The target is a bacterial ACT domain-containing protein.

Target sequence: MFKIMKLKQLAFVVPNRVGLLSELTTFLANGKINIEALCAYGRGPEGVFMIVTDNNAKAKKILTQMGAEVKTEEVIAVELPNRPGQLQKVARKVSEADVDIQYVYVSPAKGRMTVVFKTADDKKILRALKK

Starting minibinder: MPTKEEAFDALARGDVEPLKELLRRNPNEILSFEYRSAGGNTFRVSLQVKDGKLAAVMILSFENPKEAERLYRIVKAKRKELNQ

Computed backbone of the complex, before any changes:
């Protein structure tokens, strides 16, 4: 049984460099902000970040103070058992509903995983997954 | 009292004392400012202060990321001295 949630993520791009993640996460940790899900990758001179936190408003304030242009975006999160085939079941439902997925990232935990979908049509994916 | 930019510029030259004083006077704040180097490049600098000590640093420039990295390495090399 899927647990489906609308969440908000913070998306931002900053210049890439050694130590970027270490310093950024220290800023948030000292602000007593927990990162619940993260996708980060380098793209040439840029570091690309998507994060879900337990206090997005405070996280956004800190990130903006550091000079990042931060977007708050809606995403669809699905909690699944962390077992073979579980993501395939969700992906099939999404494909059958003709939903265009922009990207997906996964935050695993013991026995469970949270799958975060960024799509162009949140209503469509929500209907597909609630069936 | 030095400005944030003056204190950071002193650090970039190896003199930690102006920044140590600024950290002590702003013991639990995030200090953010624009830093202009001698070459005219600008950087967004953010210093996280916890209990009067430097806890984290972010130096950002899309225009000159190599110089931002060099400045970061200077701060990293001086972090223990700043925090003693």
């Amino acid at each position: 049984m899927f647990k489906i949630m609308k969440l908000k993520q913070l998306a931002f791009v900053v210049p890439n460099r050694v130590g970027l993640l270490s310093e950024l996460t220290t800023f948030l940790a000292n602000g007593k902000i927990n990162i619940e899900a993260l996708c980060a990758y380098g793209r040439g001179p840029e570091g690309v970040f998507m994060i879900v936190t337990d206090n997005n408003a405070k996280a956004k304030k800190i990130l903006t103070q550091m000079g990042a242009e931060v977007k708050t975006e809606e995403v669809i999160a699905v909690e699944l058992p962390n077992r073979p085939g579980q993501l395939q079941k969700v992906a099939r439902k999404v494909s059958e509903a003709d939903v265009d997925i922009q990207y997906v990232y996964v935050s695993p935990a013991k026995g469970r995983m949270t799958v975060v979908f960024k799509t162009a049509d949140d209503k469509k994916i929500l209907r597909a997954l609630k069936k | 009292m030095p400005t944030k930019e003056e204190a950071f510029d002193a650090l970039a030259r190896g003199d930690v004392e102006p920044l140590k004083e600024l950290l002590r006077r702003n013991p639990n704040e995030i200090l953010s400012f624009e830093y202009r180097s001698a070459g005219g490049n600008t950087f967004r600098v953010s210093l996280q202060v916890k209990d009067g000590k430097l806890a984290a640093v972010m130096i950002l420039s899309f225009e000159n990321p190599k110089e931002a990295e060099r400045l970061y390495r200077i701060v990293k090399a001086k972090r223990k001295e700043l925090n003693q």

All structures, and every gain, loss or tie described here, are computed estimates rather than measurements.

## Variant 1: V57->K

The starting design served as the first template, meaning the best design so far. Its V57, on the third strand, made a backbone hydrogen bond to target E23. Against the target, V57->K was predicted to perform far worse than the template, and no reliable pose emerged. Lysine has the same backbone groups as valine, so the trouble presumably lay in its long, charged side chain unsettling the strand.

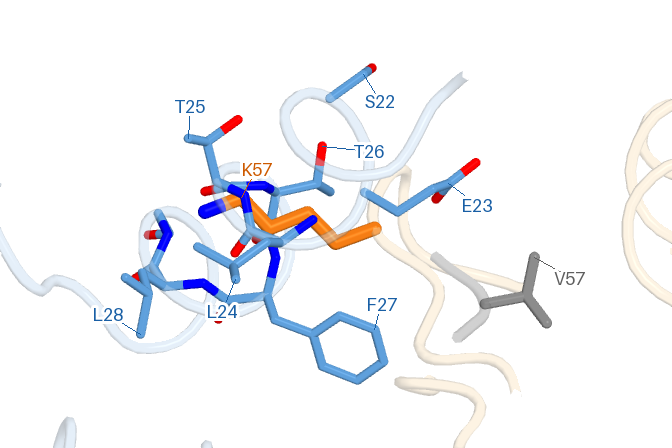
V57->K laid onto the template's pose near target E23 and F27, with the old side chain gray, the new one orange and target residues blue. The close-ups each come from a single predicted structure, whose polar contacts are dashed; only those that persist from model to model count as bonds in the text.

## Variant 2: V57->R

Arginine replaced the same valine, whose backbone bonded to target E23. The binding prediction was much weaker than the template's, again without a trustworthy pose. The nearby glutamate evidently did not make a positive charge welcome. Valine may instead help anchor the strand in the binder's own fold.

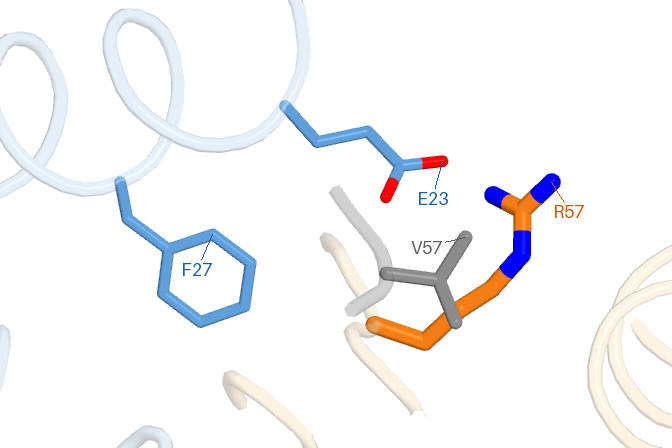
V57->R with target E23 and F27.

## Variant 3: Q48->F

Binder Q48, on the second strand, lay against target F27 and N30, hydrogen bonding to the backbone of the former and to the latter. Next to the template, Q48->F was predicted to bind far worse, and its placement was uncertain. A phenyl ring can pack, but it cannot supply the hydrogen bonds of an amide, which probably mattered here.

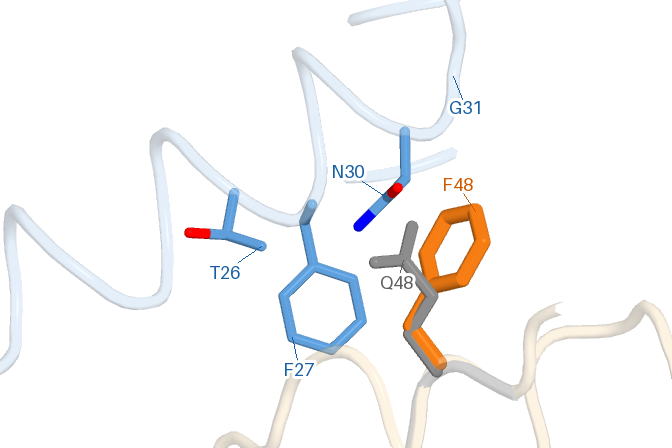
Q48->F with target T26, F27, N30 and G31.

## Variant 4: A56->F/E69->Q

Binder A56, on the third strand, rested on target T26 and F27, while binder E69, in the third helix, only grazed target R17. With A56->F/E69->Q, the modelled grip was much poorer, and no dependable complex formed. Crowding of the target helix by phenylalanine seemed the likelier cause, though neither replacement was tested alone.

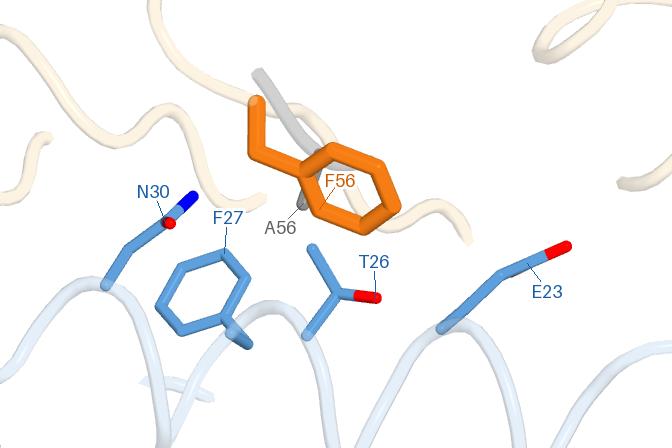
A56->F with target E23, T26, F27 and N30.

## Variant 5: R44->Y

On the binder's second strand, R44 donated a hydrogen bond to the backbone of target Q65. The sequence containing R44->Y was predicted to bind more loosely. Tyrosine lost that bond and merely brushed target P15, suggesting that its rigid ring could not present a donor in the right place.

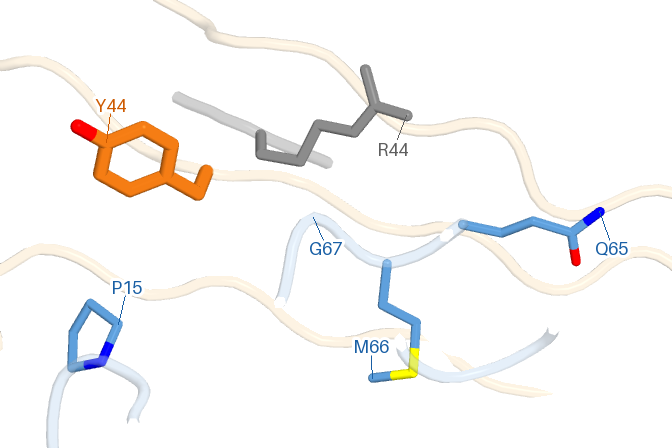
R44->Y with target P15, Q65, M66 and G67.

## Variant 6: I59->Q

I59, on the binder's third strand, made a backbone hydrogen bond to target R17. Against the target, I59->Q performed far worse in the calculations and could not be placed with confidence. The contacts alone did not explain this, but a branched, hydrophobic side chain may be needed to hold the strand in position.

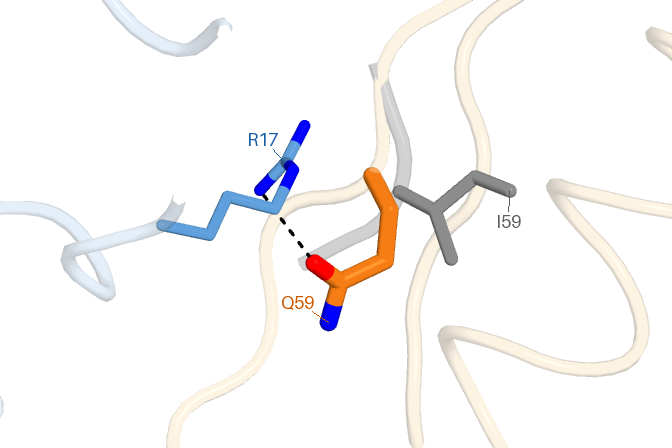
I59->Q with target R17.

## Variant 7: I59->E/Y72->E

This variant changed I59, with its backbone bond to target R17, together with Y72 in the binder's third helix, which packed against target R17 and E23 and hydrogen bonded to E23. Predicted binding fell sharply, leaving no credible pose. Position 59 had again become polar, and a glutamate at 72 might repel target E23, so either could have been responsible.

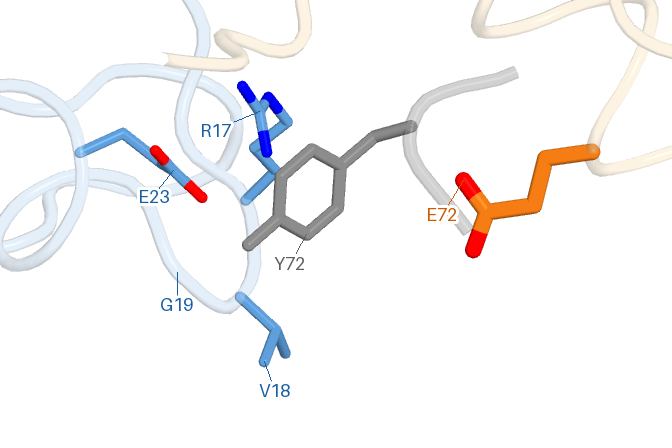
Y72->E laid onto the template's pose, with target R17, V18, G19 and E23.

## Variant 8: I30->S/F62->K

Binder I30, on the first strand, packed against target F27, I62 and Q65 and made a backbone hydrogen bond to Q65. Binder F62, in a loop, covered target V13, V14 and P15. Compared with the template, I30->S/F62->K was expected to bind less well. S30 kept no lasting contact, and K62 formed a salt bridge with target E69. That ion pair apparently could not make up for the combined loss of hydrophobic packing.

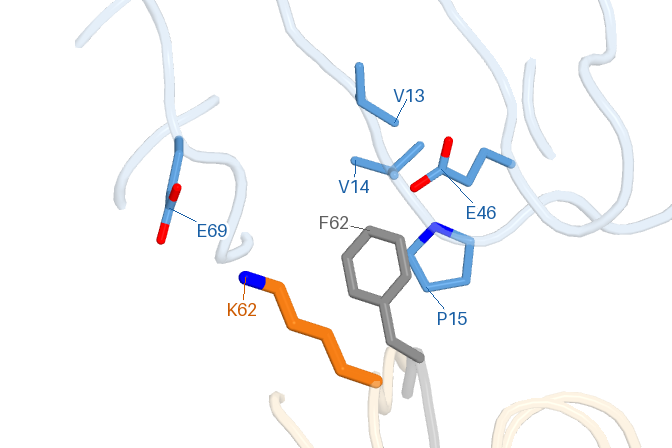
F62->K with target V13, V14, P15, E46 and E69.

## Variant 9: L47->I/S61->G

Both binder residues were peripheral: L47, on the second strand, scarcely reached target F27, and S61, in a loop, scarcely reached target P15. With L47->I/S61->G, the binder was predicted to hold the target less firmly. The contacts stayed equally faint and offered no explanation. Altered internal packing or a floppier loop was possible.

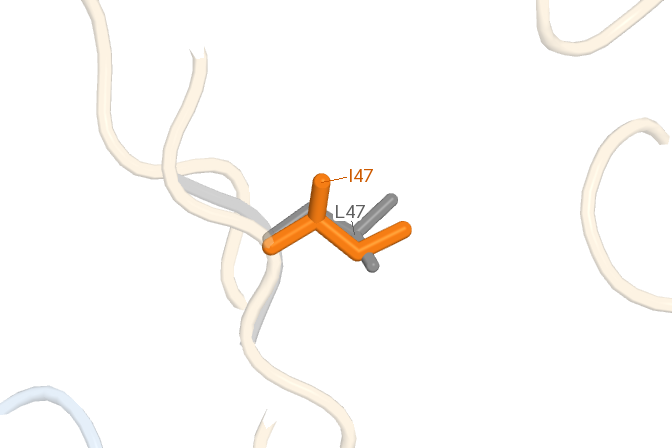
A close-up of L47->I, with no target residue near enough to be drawn.

## Variant 10: S32->T/Q48->K

Binder S32, on the first strand, hydrogen bonded to the backbone of target Q65, while Q48 engaged target F27 and N30. The sequence containing S32->T/Q48->K bound far more loosely in the prediction and had no convincing pose. Threonine retains a hydroxyl, whereas lysine cannot both donate and accept as an amide does. That pointed toward position 48, without clearing the threonine.

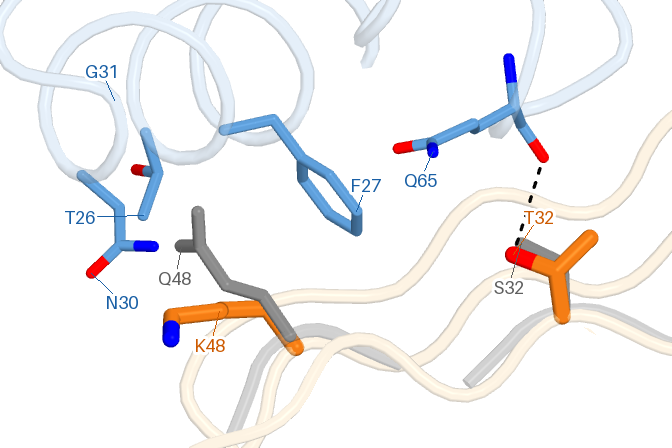
S32->T/Q48->K with target T26, F27, N30, G31 and Q65.

## Variant 11: Q48->P

Here proline alone replaced the binder glutamine that bonded to target F27 and N30. Against the target, Q48->P was computed to perform much worse than the template, and the pose was unresolved. Proline removes both the side-chain amide and the backbone NH, so it probably cost the polar contacts and distorted the strand too.

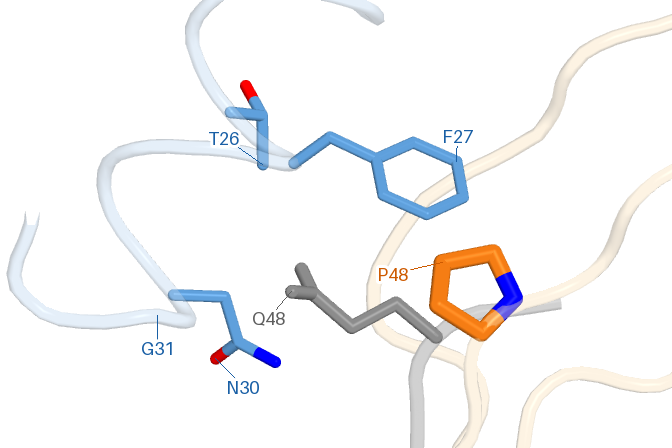
Q48->P with target T26, F27, N30 and G31.

## Variant 12: A56->G/M58->S

On the binder's third strand, A56 sat against target T26 and F27, and M58 reached across target L20, E23, L24, F27 and M66. Predicted binding improved, and A56->G/M58->S became the template.

S58 hydrogen bonded to target E23 and packed against E23 and F27, while G56 only skimmed T26, F27 and N30. Binder A55 gained a backbone hydrogen bond to target N30. Meanwhile, binder V57 and Y72 lost their bonds to E23, and F62 lost contact with target V13. The smaller side chains may have let the strand settle differently against the target helix, although the two replacements could not be credited separately.

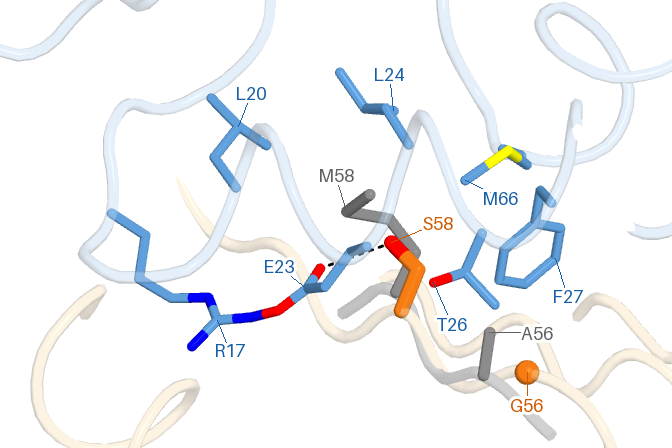
A56->G/M58->S with target R17, L20, E23, L24, T26, F27 and M66.

## Variant 13: I59->V/F62->W

In the new template, binder I59 still made its backbone bond to target R17, and F62 lay on target V14, P15, P45 and E46. Next to that template, I59->V/F62->W was predicted to bind better, and both replacements were carried forward.

V59 preserved the bond and, unlike glutamine or glutamate, the branched hydrophobic character. W62 covered target V13, V14, P15 and E46, and binder R44 regained a hydrogen bond to the backbone of target Q65. The broader indole plausibly suited this largely nonpolar patch, though valine may also have contributed.

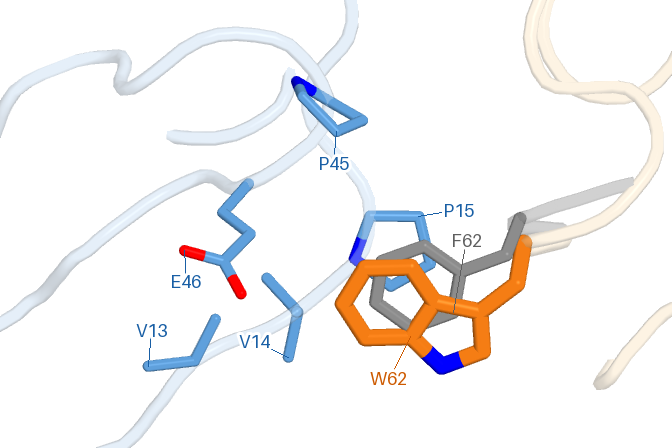
F62->W with target V13, V14, P15, P45 and E46.

## Variant 14: G56->A/W62->R

Binder G56 lightly touched target T26, F27 and N30, while W62 spread over target V13, V14, P15 and E46. With G56->A/W62->R, the predicted grip was about the same, and the template was retained.

A56 packed on F27, R62 kept only P15, and binder R44 lost its contacts with target Q65 and G67. Either the replacements offset each other or neither mattered greatly. In this background, neither glycine nor tryptophan appeared indispensable.

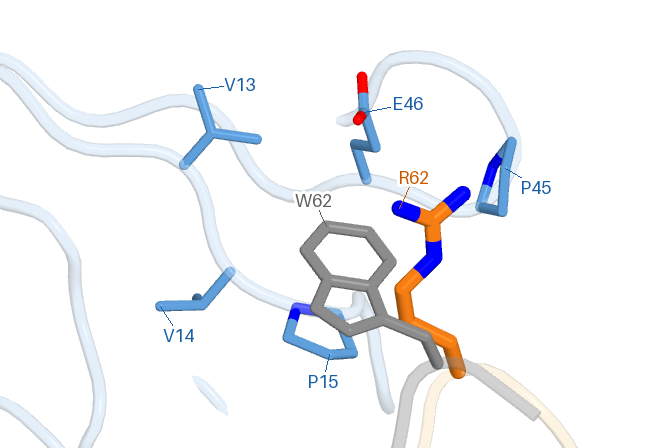
W62->R with target V13, V14, P15, P45 and E46.

## Variant 15: S46->A

S46, on the binder's second strand, packed against target F27 and M66. The sequence containing S46->A was predicted to bind more tightly and became the template. Alanine kept both contacts, although binder R44 lost its bond to target Q65. The likely benefit was removing a hydroxyl from a greasy spot, where it would have to shed water without gaining a partner on the target.

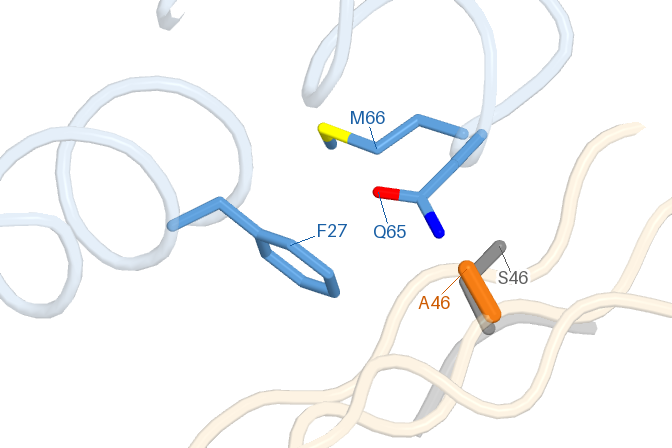
S46->A with target F27, Q65 and M66.

## Variant 16: R44->H/R79->K

Binder R44 now simply rested on target G67. R79, in the third helix, had lost its original salt bridge to target E23 and made no persistent contact. Against the target, R44->H/R79->K was predicted to perform on par with the template, which was kept.

H44 hydrogen bonded to the backbones of target Q65 and G67 and packed on M66 and G67, while K79 remained unengaged. Histidine seemed to fit here better than tyrosine had, but the extra bonds brought no evident net gain.

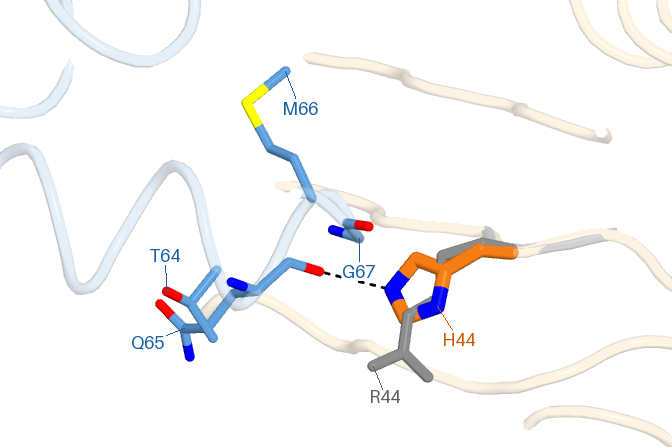
R44->H with target T64, Q65, M66 and G67.

## Variant 17: Q48->T/V57->I

Binder Q48 still packed on and hydrogen bonded to target F27 and N30, whereas V57 now made only glancing contact with target E23 and F27. Predicted binding for Q48->T/V57->I dropped far below the template's, with no reliable pose. Threonine is probably too short to reproduce glutamine's bonds, though even the conservative change at 57 could have shared the blame.

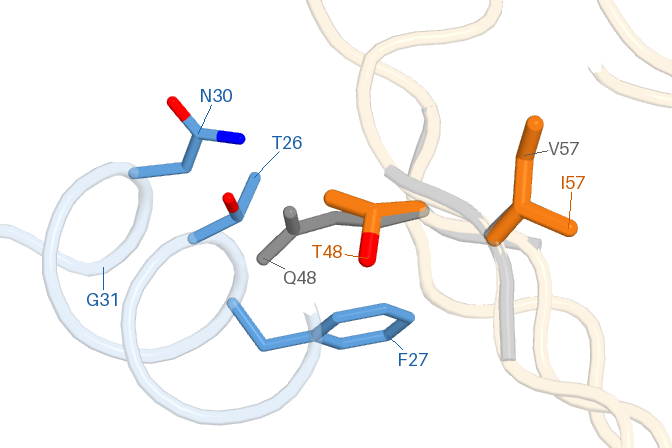
Q48->T/V57->I laid onto the template's pose, with target T26, F27, N30 and G31.

## The resulting design

The best design was variant 15, carrying S46->A/A56->G/M58->S/I59->V/F62->W. It was predicted to bind far better than the start, with a confidently modelled interface.

Final sequence: MPTKEEAFDALARGDVEPLKELLRRNPNEILSFEYRSAGGNTFRVALQVKDGKLAGVSVLSWENPKEAERLYRIVKAKRKELNQ

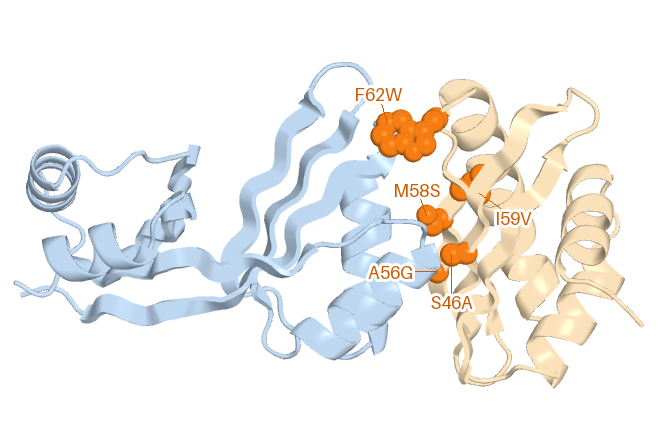
The whole final complex, with the target pale blue, the binder pale orange and side chains that differ from the start as orange spheres.

## What this target wants

The predictions favor a binder sheet laid across target F27 and its neighbors. Glutamine at binder position 48 appears central, bonding to the F27 backbone and to N30. Around it, they favor hydrophobic I30 against target F27, I62 and Q65, small nonpolar A46 against F27 and M66, glycine or alanine at 56, and serine at 58 to bond with target E23.

Binder S32 bonds to the target's Q65 backbone, while the backbones of A55 and V59 engage target N30 and R17. Binder L60 and W62 cover the patch around target V14 and P15, and Y72 rests on target E23. Positions 44 and 62 allow some latitude, since histidine and arginine, respectively, were tolerated in paired replacements.

The predictions argue against replacing Q48, putting a positive charge at 57, making 59 polar or placing tyrosine at 44. Less certainly, they also disfavor a bulky ring at 56 and trading hydrophobic packing at 30 and 62 for a salt bridge.